The target is a bacterial YopX protein domain-containing protein.

Target sequence: MEIKNRIWMNGNLEWYAYIGDAEVFLGSREVPIPLEEGDRWTNIYGDVFQVMDGFITLVERVEPPQRYW

Starting binder: SNLSPEEKFNELIAAYDALEAALKNGESDETVKAANDEARRRFDALVLSKLSAEQKKEIKGKAREIVDLLKKRGPGLGDFRFPYPFLLVRQ

Here is the predicted structure of the unmutated complex.
């Protein structure tokens, strides 16, 4: 299964992806590299991601929605 | 868009090679960023669906080497985006 999101690492060793039109912080060391279908992780902000059907999906937010709304 | 998929692949590999060399040689942040900008342009031009499995594997291998070098160098490049192809090979 190939991951379909555009993904990059910045100069602070942090991983990001486009999810839709948004640049979304995935995590740093906690991101399982290389990613595989079904992989699931929680970043330092408490956001939970999972690879579903080749897409990185934000499946749970633990922090207050005000940061994203 | 006069380049064939194979030519675009070759240009990306060359750009990855240049970035890798800059990292291995301990070049300045500015030199590394410039090499990375070229790799970004070549990666953005690439049509992954038109590459062979062998070509995709080569891209992934080179990208992993560059990530390892970036981790050794450490944080501090700041405004920098290294494109990583998450092209998983399923068994």
């Amino acid at each position: 299964m190939e991951i379909k999101n555009r993904i990059w690492m910045n100069g602070n060793l942090e991983w990001y992806a486009y999810i839709g039109d948004a640049e979304v912080f995935l995590g740093s060391r906690e991101v399982p590299i290389p990613l595989e279908e079904g992989d699931r992780w929680t970043n330092i902000y408490g956001d939970v991601f999972q690879v579903m059907d080749g897409f990185i999906t934000l499946v749970e937010r633990v922090e207050p929605p005000q940061r994203y709304w | 868009s006069n380049l064939s998929p194979e030519e675009k692949f070759n240009e990306l590999i060359a750009a990855y090679d240049a970035l890798e060399a800059a990292l291995k040689n301990g070049e300045s942040d500015e030199t590394v960023k410039a090499a990375n900008d070229e790799a970004r342009r070549r990666f953005d031009a690439l049509v992954l669906s038109k590459l062979s499995a062998e070509q995709k594997k080569e891209i992934k291998g080179k990208a992993r080497e560059i990530v390892d070098l970036l981790k050794k160098r450490g944080p501090g490049l700041g405004d920098f985006r290294f494109p990583y192809p998450f092209l998983l090979v399923r068994q």

All structures and outcomes here are computed rather than measured, with each effect drawn from a comparison of predicted interfaces.

Q: Binder K71, in helix 3, only grazes target L13. Could you check whether K to R at position 71 gives the target a stronger predicted partner?

A: Yes, a stronger one, and it becomes the parent sequence for the next step. R71 lightly contacts target L13, W15, S28, R29 and I33, so arginine's longer reach and broader tip may be what helps.

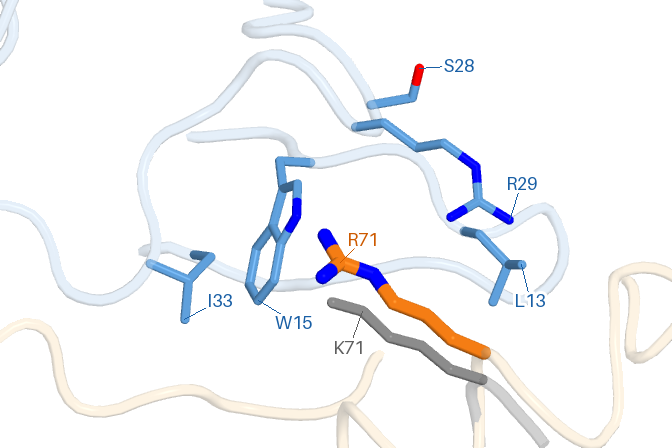
K to R at position 71, with the old side chain gray, the new one orange, and target L13, W15, S28, R29 and I33 blue. Dashes in these pictures mark polar contacts in a single prediction; only those that persist from model to model count as bonds in the text.

Q: Binder V67 rests against target W15, and binder F82 forms a backbone hydrogen bond with target M9. Is the variant with V to F at position 67 and F to L at position 82 a stronger or weaker predicted binder?

A: Much weaker, so the parent sequence stays. No reliable bound arrangement emerges, leaving the cause unclear.

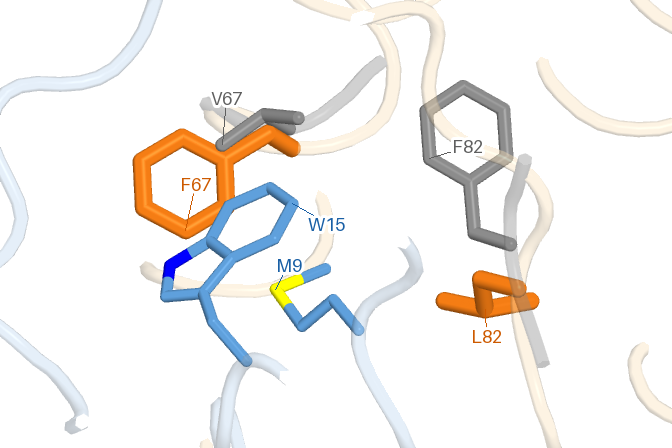
V to F at position 67 and F to L at position 82, near target M9 and W15.

Q: Binder F80, in a loop, lies against target G11, and their backbones hydrogen-bond. Is F to D at position 80 a predicted gain-of-affinity substitution?

A: No, predicted affinity falls sharply, and the binder cannot be placed with confidence. A small, charged aspartate probably cannot replace a flat ring covering the exposed backbone of a glycine.

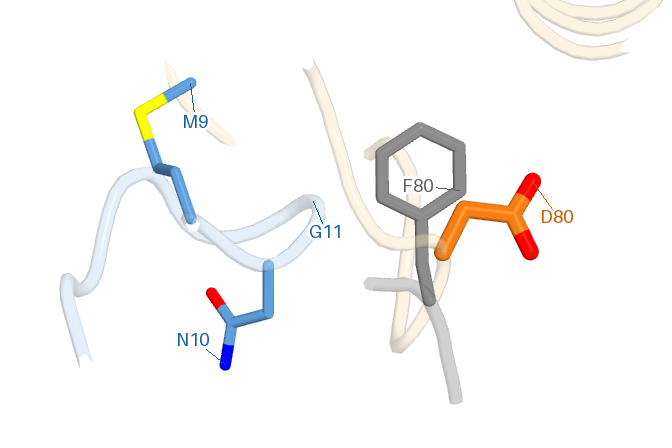
F to D at position 80, beside target M9, N10 and G11.

Q: Binder V67 contacts target W15, while binder F80 covers target G11. Is predicted binding impaired by V to L at position 67 with F to Y at position 80?

A: Yes, severely, and the complex becomes uncertain. Both substitutions look conservative, which suggests a tight fit at one or both sites.

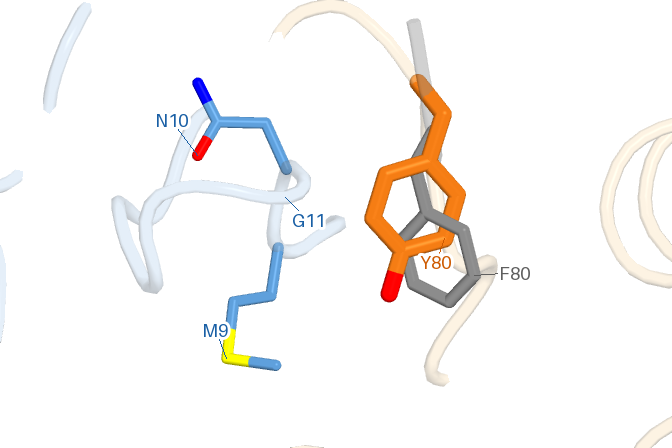
F to Y at position 80, beside target M9, N10 and G11.

Q: Binder P83, in the strand, brushes target I7 and W8, and binder F86, in the following loop, nestles against target I7, W15, I33 and L35. Do P to D at position 83 and F to S at position 86 give the target a stronger predicted partner?

A: Yes, a far stronger one, and both enter the parent sequence. The binder shifts, with D83 forming a salt bridge to target R6, and S86 touching target I3 and I7 and hydrogen-bonding to the backbone of target N5. Binder K60 now pairs with target E2, and binder V89 meets target K4, although binder R81 loses its bridge to target E23 and nears the like charge of target R6. The new polar contacts may outweigh the lost aromatic packing, but this step cannot divide the credit.

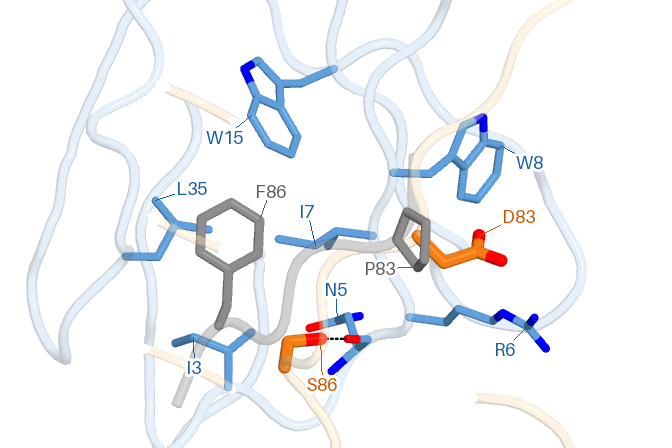
P to D at position 83 and F to S at position 86, among target I3, N5, R6, I7, W8, W15 and L35.

Q: Binder F82 bonds to the backbone of target M9, and binder L87 lies along target K4, N5 and R6. Is the variant with F to V at position 82 and L to F at position 87 predicted to be stronger or weaker?

A: Much weaker. V82 keeps the backbone bond, but F87 sits against target E2, and the contacts of binder K60 with target E2 and binder V89 with target K4 disappear. The ring may displace the binder's tail, though the smaller V82 could also be responsible.

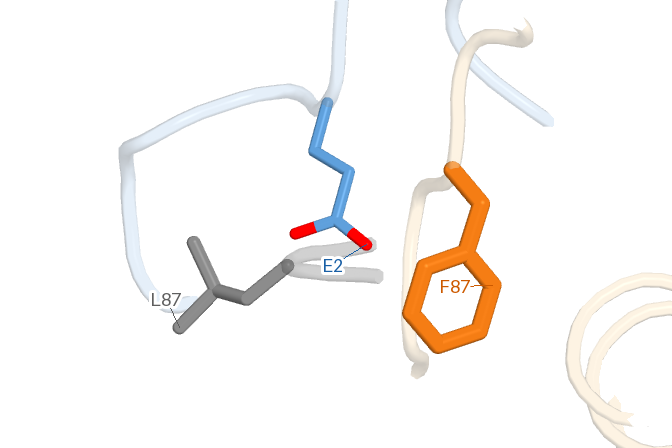
L to F at position 87 near target E2, with the old binder laid onto the new pose.

Q: Binder L70, in helix 3, contacts target M9, and binder L77, in the loop, both touches and hydrogen-bonds to target G11. Do L to Y at position 70 and L to V at position 77 raise predicted affinity?

A: No, they greatly reduce it. Y70 still meets target M9, but V77 loses the backbone bond and only skims target G11. Valine branches close to the backbone and may distort this loop, although a cost from tyrosine cannot be excluded.

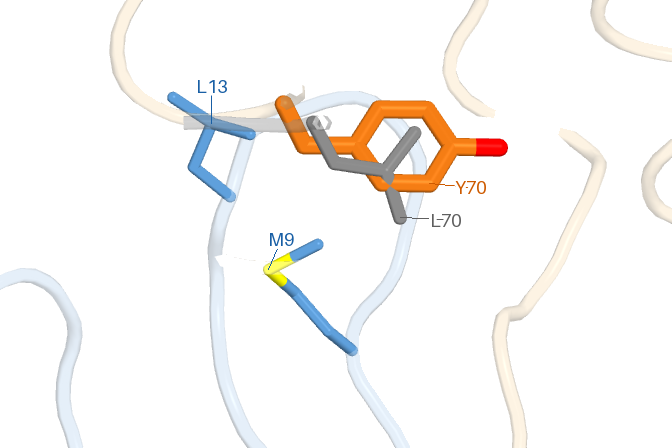
L to Y at position 70, near target M9 and L13.

Q: Binder F80 covers target G11, and binder R81 leans on target W8 near the positive target R6. Is modelled binding impaired by F to I at position 80 and R to V at position 81?

A: Yes, it is impaired. The contacts with target G11 and W8 persist and the like-charge pairing goes, but binder D44 loses its salt bridge to target R6 and binder V89 leaves target K4. Any relief from repulsion seems too small to compensate.

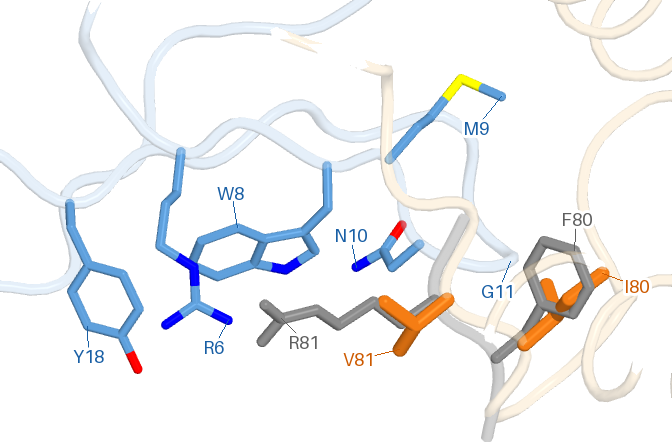
F to I at position 80 and R to V at position 81, with target R6, W8, M9, N10, G11 and Y18.

Q: Binder S86 touches target I3 and I7 and bonds to the backbone of target N5. Could you check whether P in its place, S to P at position 86, makes a stronger predicted partner?

A: No, a weaker one. P86 makes no lasting target contact, and binder K60 and V89 lose their partners. Proline cannot donate a hydrogen bond, and its rigid ring probably redirects the tail.

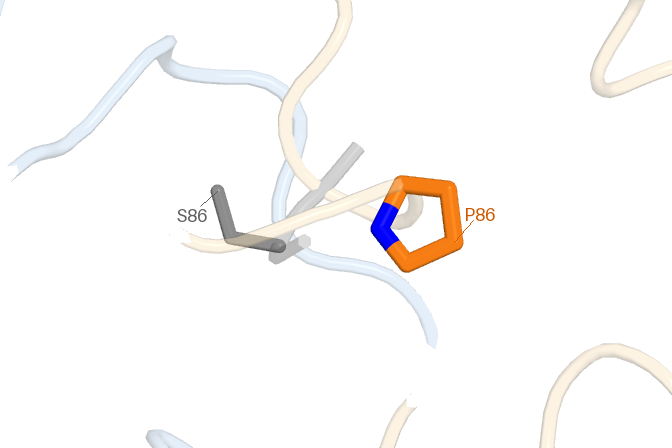
S to P at position 86, with the old binder laid onto the new pose and no target residue close enough to draw.

Q: Binder L70 meets target M9, and binder S86 holds the backbone of target N5. Is the variant with L to V at position 70 and S to L at position 86 a stronger or weaker predicted binder?

A: Weaker. V70 still reaches target M9, while L86 settles against target I7 and L35 without the hydrogen bond. Hydrophobic contact may be a poor trade for that bond, though the two substitutions are not separated.

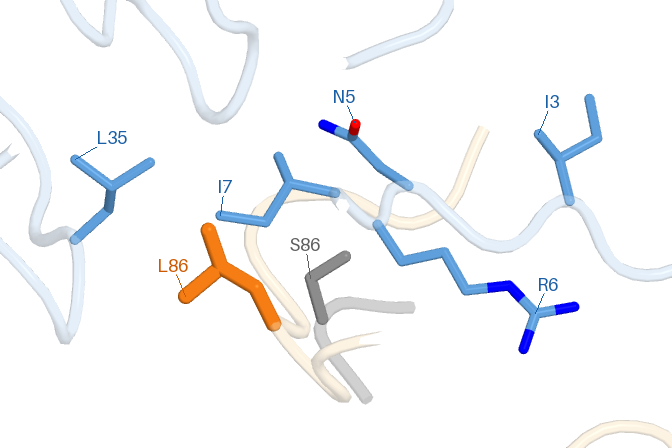
S to L at position 86, among target I3, N5, R6, I7 and L35.

Q: Binder L87 lies along target K4, N5 and R6, while binder L88 hardly reaches target E2. Do L to N at position 87 and L to R at position 88 bring a gain in predicted affinity?

A: Yes, it improves, and both join the parent sequence. N87 touches target E2 and forms a backbone hydrogen bond with target I3, while R88 lies against target R6 despite their like charges. Polar residues may suit this charged stretch better than leucines, letting the backbones pair.

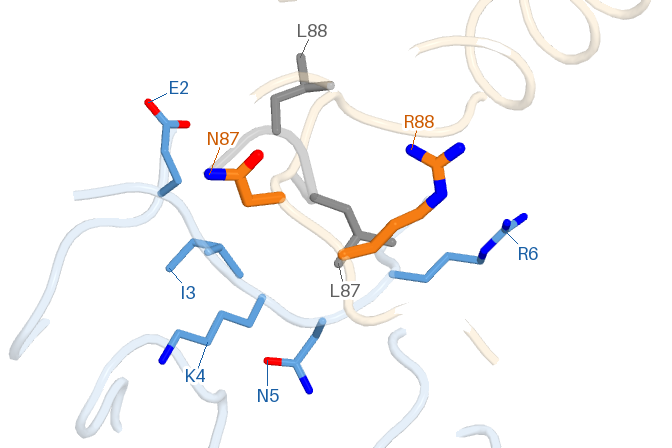
L to N at position 87 and L to R at position 88, along target E2 through R6.

Q: Binder K56, in helix 3, makes only glancing contact with target E2. Is predicted binding impaired by K to F at position 56?

A: Yes, impaired. F56 presses against target E2, but binder K60 loses its salt bridge there and binder N87 loses its bond to target I3. The ring apparently disrupts polar contacts worth more than those gained.

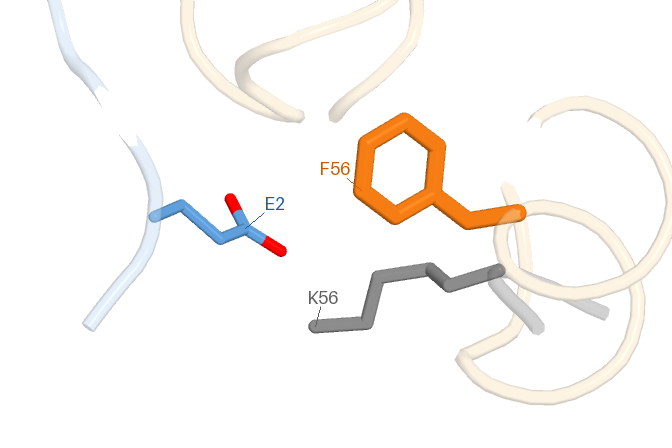
K to F at position 56, beside target E2.

Q: Binder Y84 bonds to the backbone of target I7 and fits against target I7, W15, I33 and P34, while binder Q91 grazes target Y18. Do Y to V at position 84 and Q to E at position 91 give the target a stronger predicted partner?

A: No, a far weaker one. V84 keeps the backbone bond but no longer reaches target I33 or P34, and E91 finds no stable contact. The likelier cause is that valine covers too little of this hydrophobic patch.

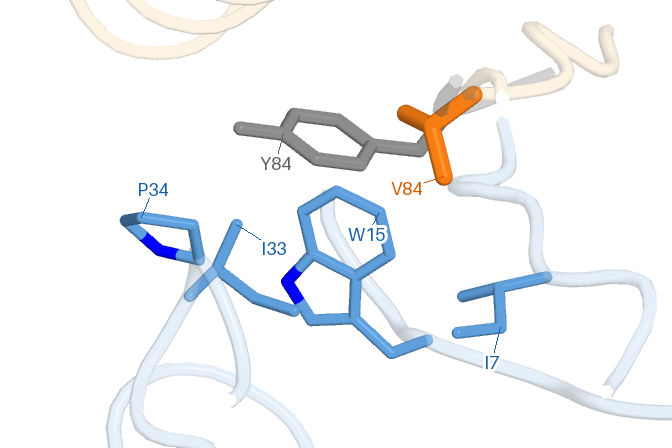
Y to V at position 84, with target I7, W15, I33 and P34.

Q: Binder S86 now touches target I3 and still bonds to target N5. Is the variant with S to F at position 86, restoring the starting residue, predicted to be stronger or weaker?

A: Weaker. F86 merely brushes target E2, and binder N87 and V89 lose their backbone bonds to target I3 and K4. This isolates a benefit of serine, which probably keeps the tail aligned.

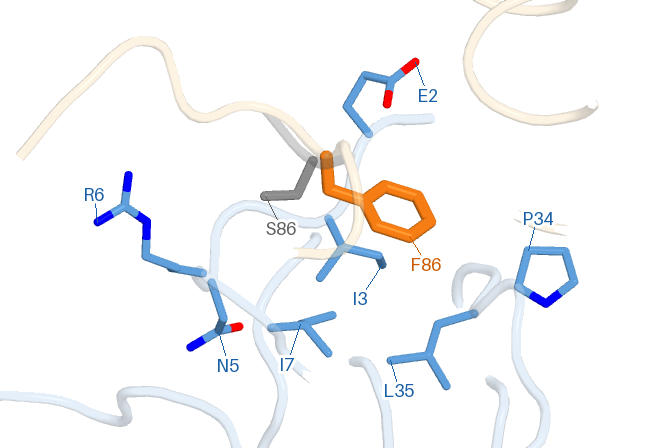
S to F at position 86, with target E2, I3, N5, R6, I7, P34 and L35.

Q: Binder F80 meets target G11 through both packing and a backbone bond. Is F to P at position 80 a predicted gain-of-affinity substitution?

A: No, predicted affinity drops steeply, and no dependable complex emerges. Proline removes both the aromatic ring and the backbone amide hydrogen, and either loss could unsettle the loop.

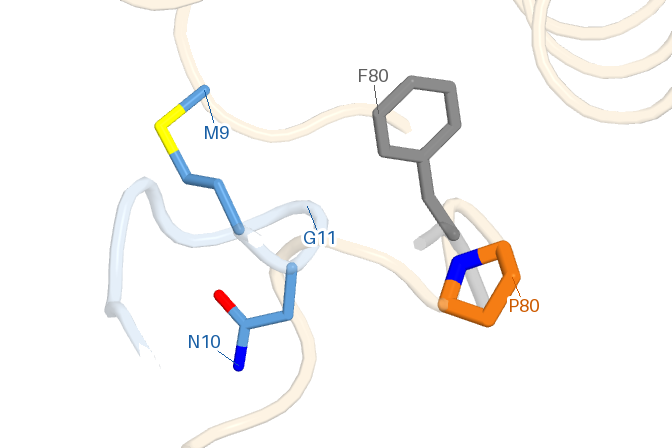
F to P at position 80 near target M9, N10 and G11, with the variant laid onto the earlier design's pose.

Q: Binder V67 contacts target M9 and W15, and binder F82 bonds to the backbone of target M9. Is predicted binding impaired by V to F at position 67 and F to M at position 82?

A: No, it is roughly preserved, and the parent sequence stays. Both new residues keep those contacts. F67 fares badly alongside L82 in the earlier step, so flexible methionine may fit where branched leucine does not, although the parent sequence also differs.

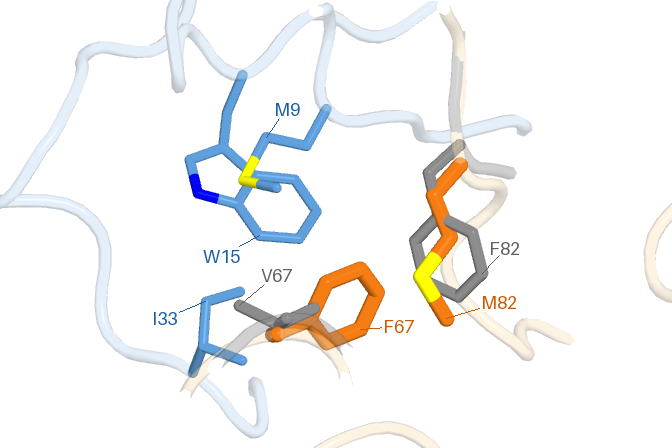
V to F at position 67 and F to M at position 82, near target M9, W15 and I33.

Q: Binder V67 rests on target M9 and W15, and binder Y84 spans target I7, W15, I33 and P34. Could you check whether V to M at position 67 and Y to K at position 84 make a stronger predicted partner?

A: No, a much weaker one, with no trustworthy placement on the target. Putting lysine's charge on a hydrophobic patch is a plausible cause, though M67 may contribute.

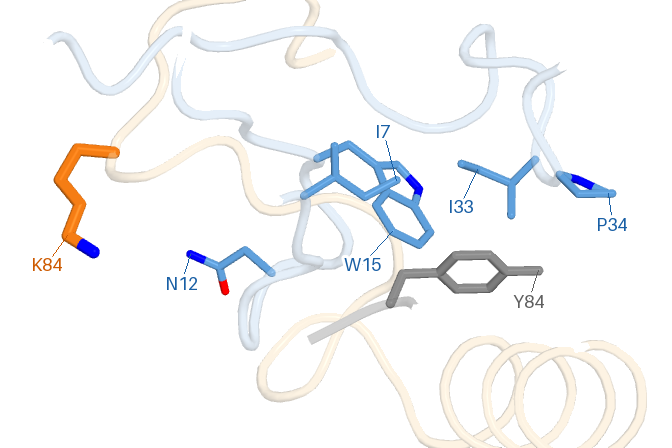
Y to K at position 84 near target I7, N12, W15, I33 and P34, with the variant laid onto the earlier design's pose.

Q: Binder G74, in the loop, skims target G11 and L13, while binder N87 touches target E2 and bonds to target I3. Is the variant with G to N at position 74 and N to F at position 87 a stronger or weaker predicted binder?

A: Weaker. N74 only grazes target L13, and F87 stays against target E2, but the tail loses its backbone bonds to target I3 and K4. Both steps with F87 suggest that a bulky ring misaligns the tail, though neither tests it alone.

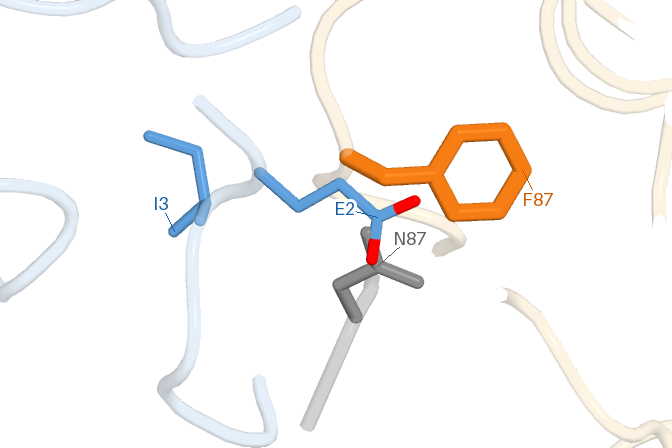
N to F at position 87 near target E2 and I3, with the old binder laid onto the new pose.

The best design overall carries R71, D83, S86, N87 and R88. It has a confidently modelled interface and is predicted to bind far better than the starting binder.

Final binder: SNLSPEEKFNELIAAYDALEAALKNGESDETVKAANDEARRRFDALVLSKLSAEQKKEIKGKAREIVDLLRKRGPGLGDFRFDYPSNRVRQ

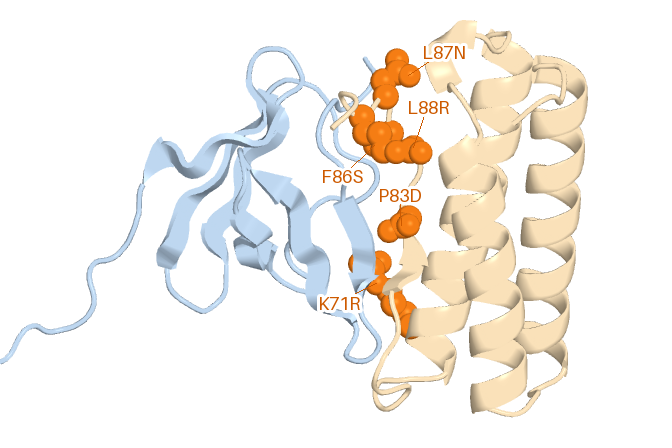
The final complex, with the target pale blue, the binder pale orange, and side chains that differ from the start as orange spheres.

The predictions favor a binder that follows the target's backbone from I3 to G11. Binder G76, L77 and F80 hydrogen-bond to target G11, while binder F82, Y84, N87 and V89 bond to target M9, I7, I3 and K4, respectively. Large side chains appear to support this pairing: phenylalanine at binder position 80, phenylalanine or possibly methionine at 82, and tyrosine at 84 across target I7, W15, I33 and P34. On helix 3, the favored residues are hydrophobic at 67 and 70, against target M9, with arginine at 71.

Near the target's charged N-terminus, the predictions favor polar binder residues: a small hydrogen-bonding serine at 86, asparagine and arginine together at 87 and 88, acidic residues at 44 and 83 near target R6, and lysine at 60 for target E2. They argue against aspartate or proline at binder position 80, proline or phenylalanine at 86, and phenylalanine at 56. Less certainly, because the evidence comes from paired substitutions, they also disfavor valine at 77, branched aliphatic residues at 82, valine or lysine at 84, and phenylalanine at 87.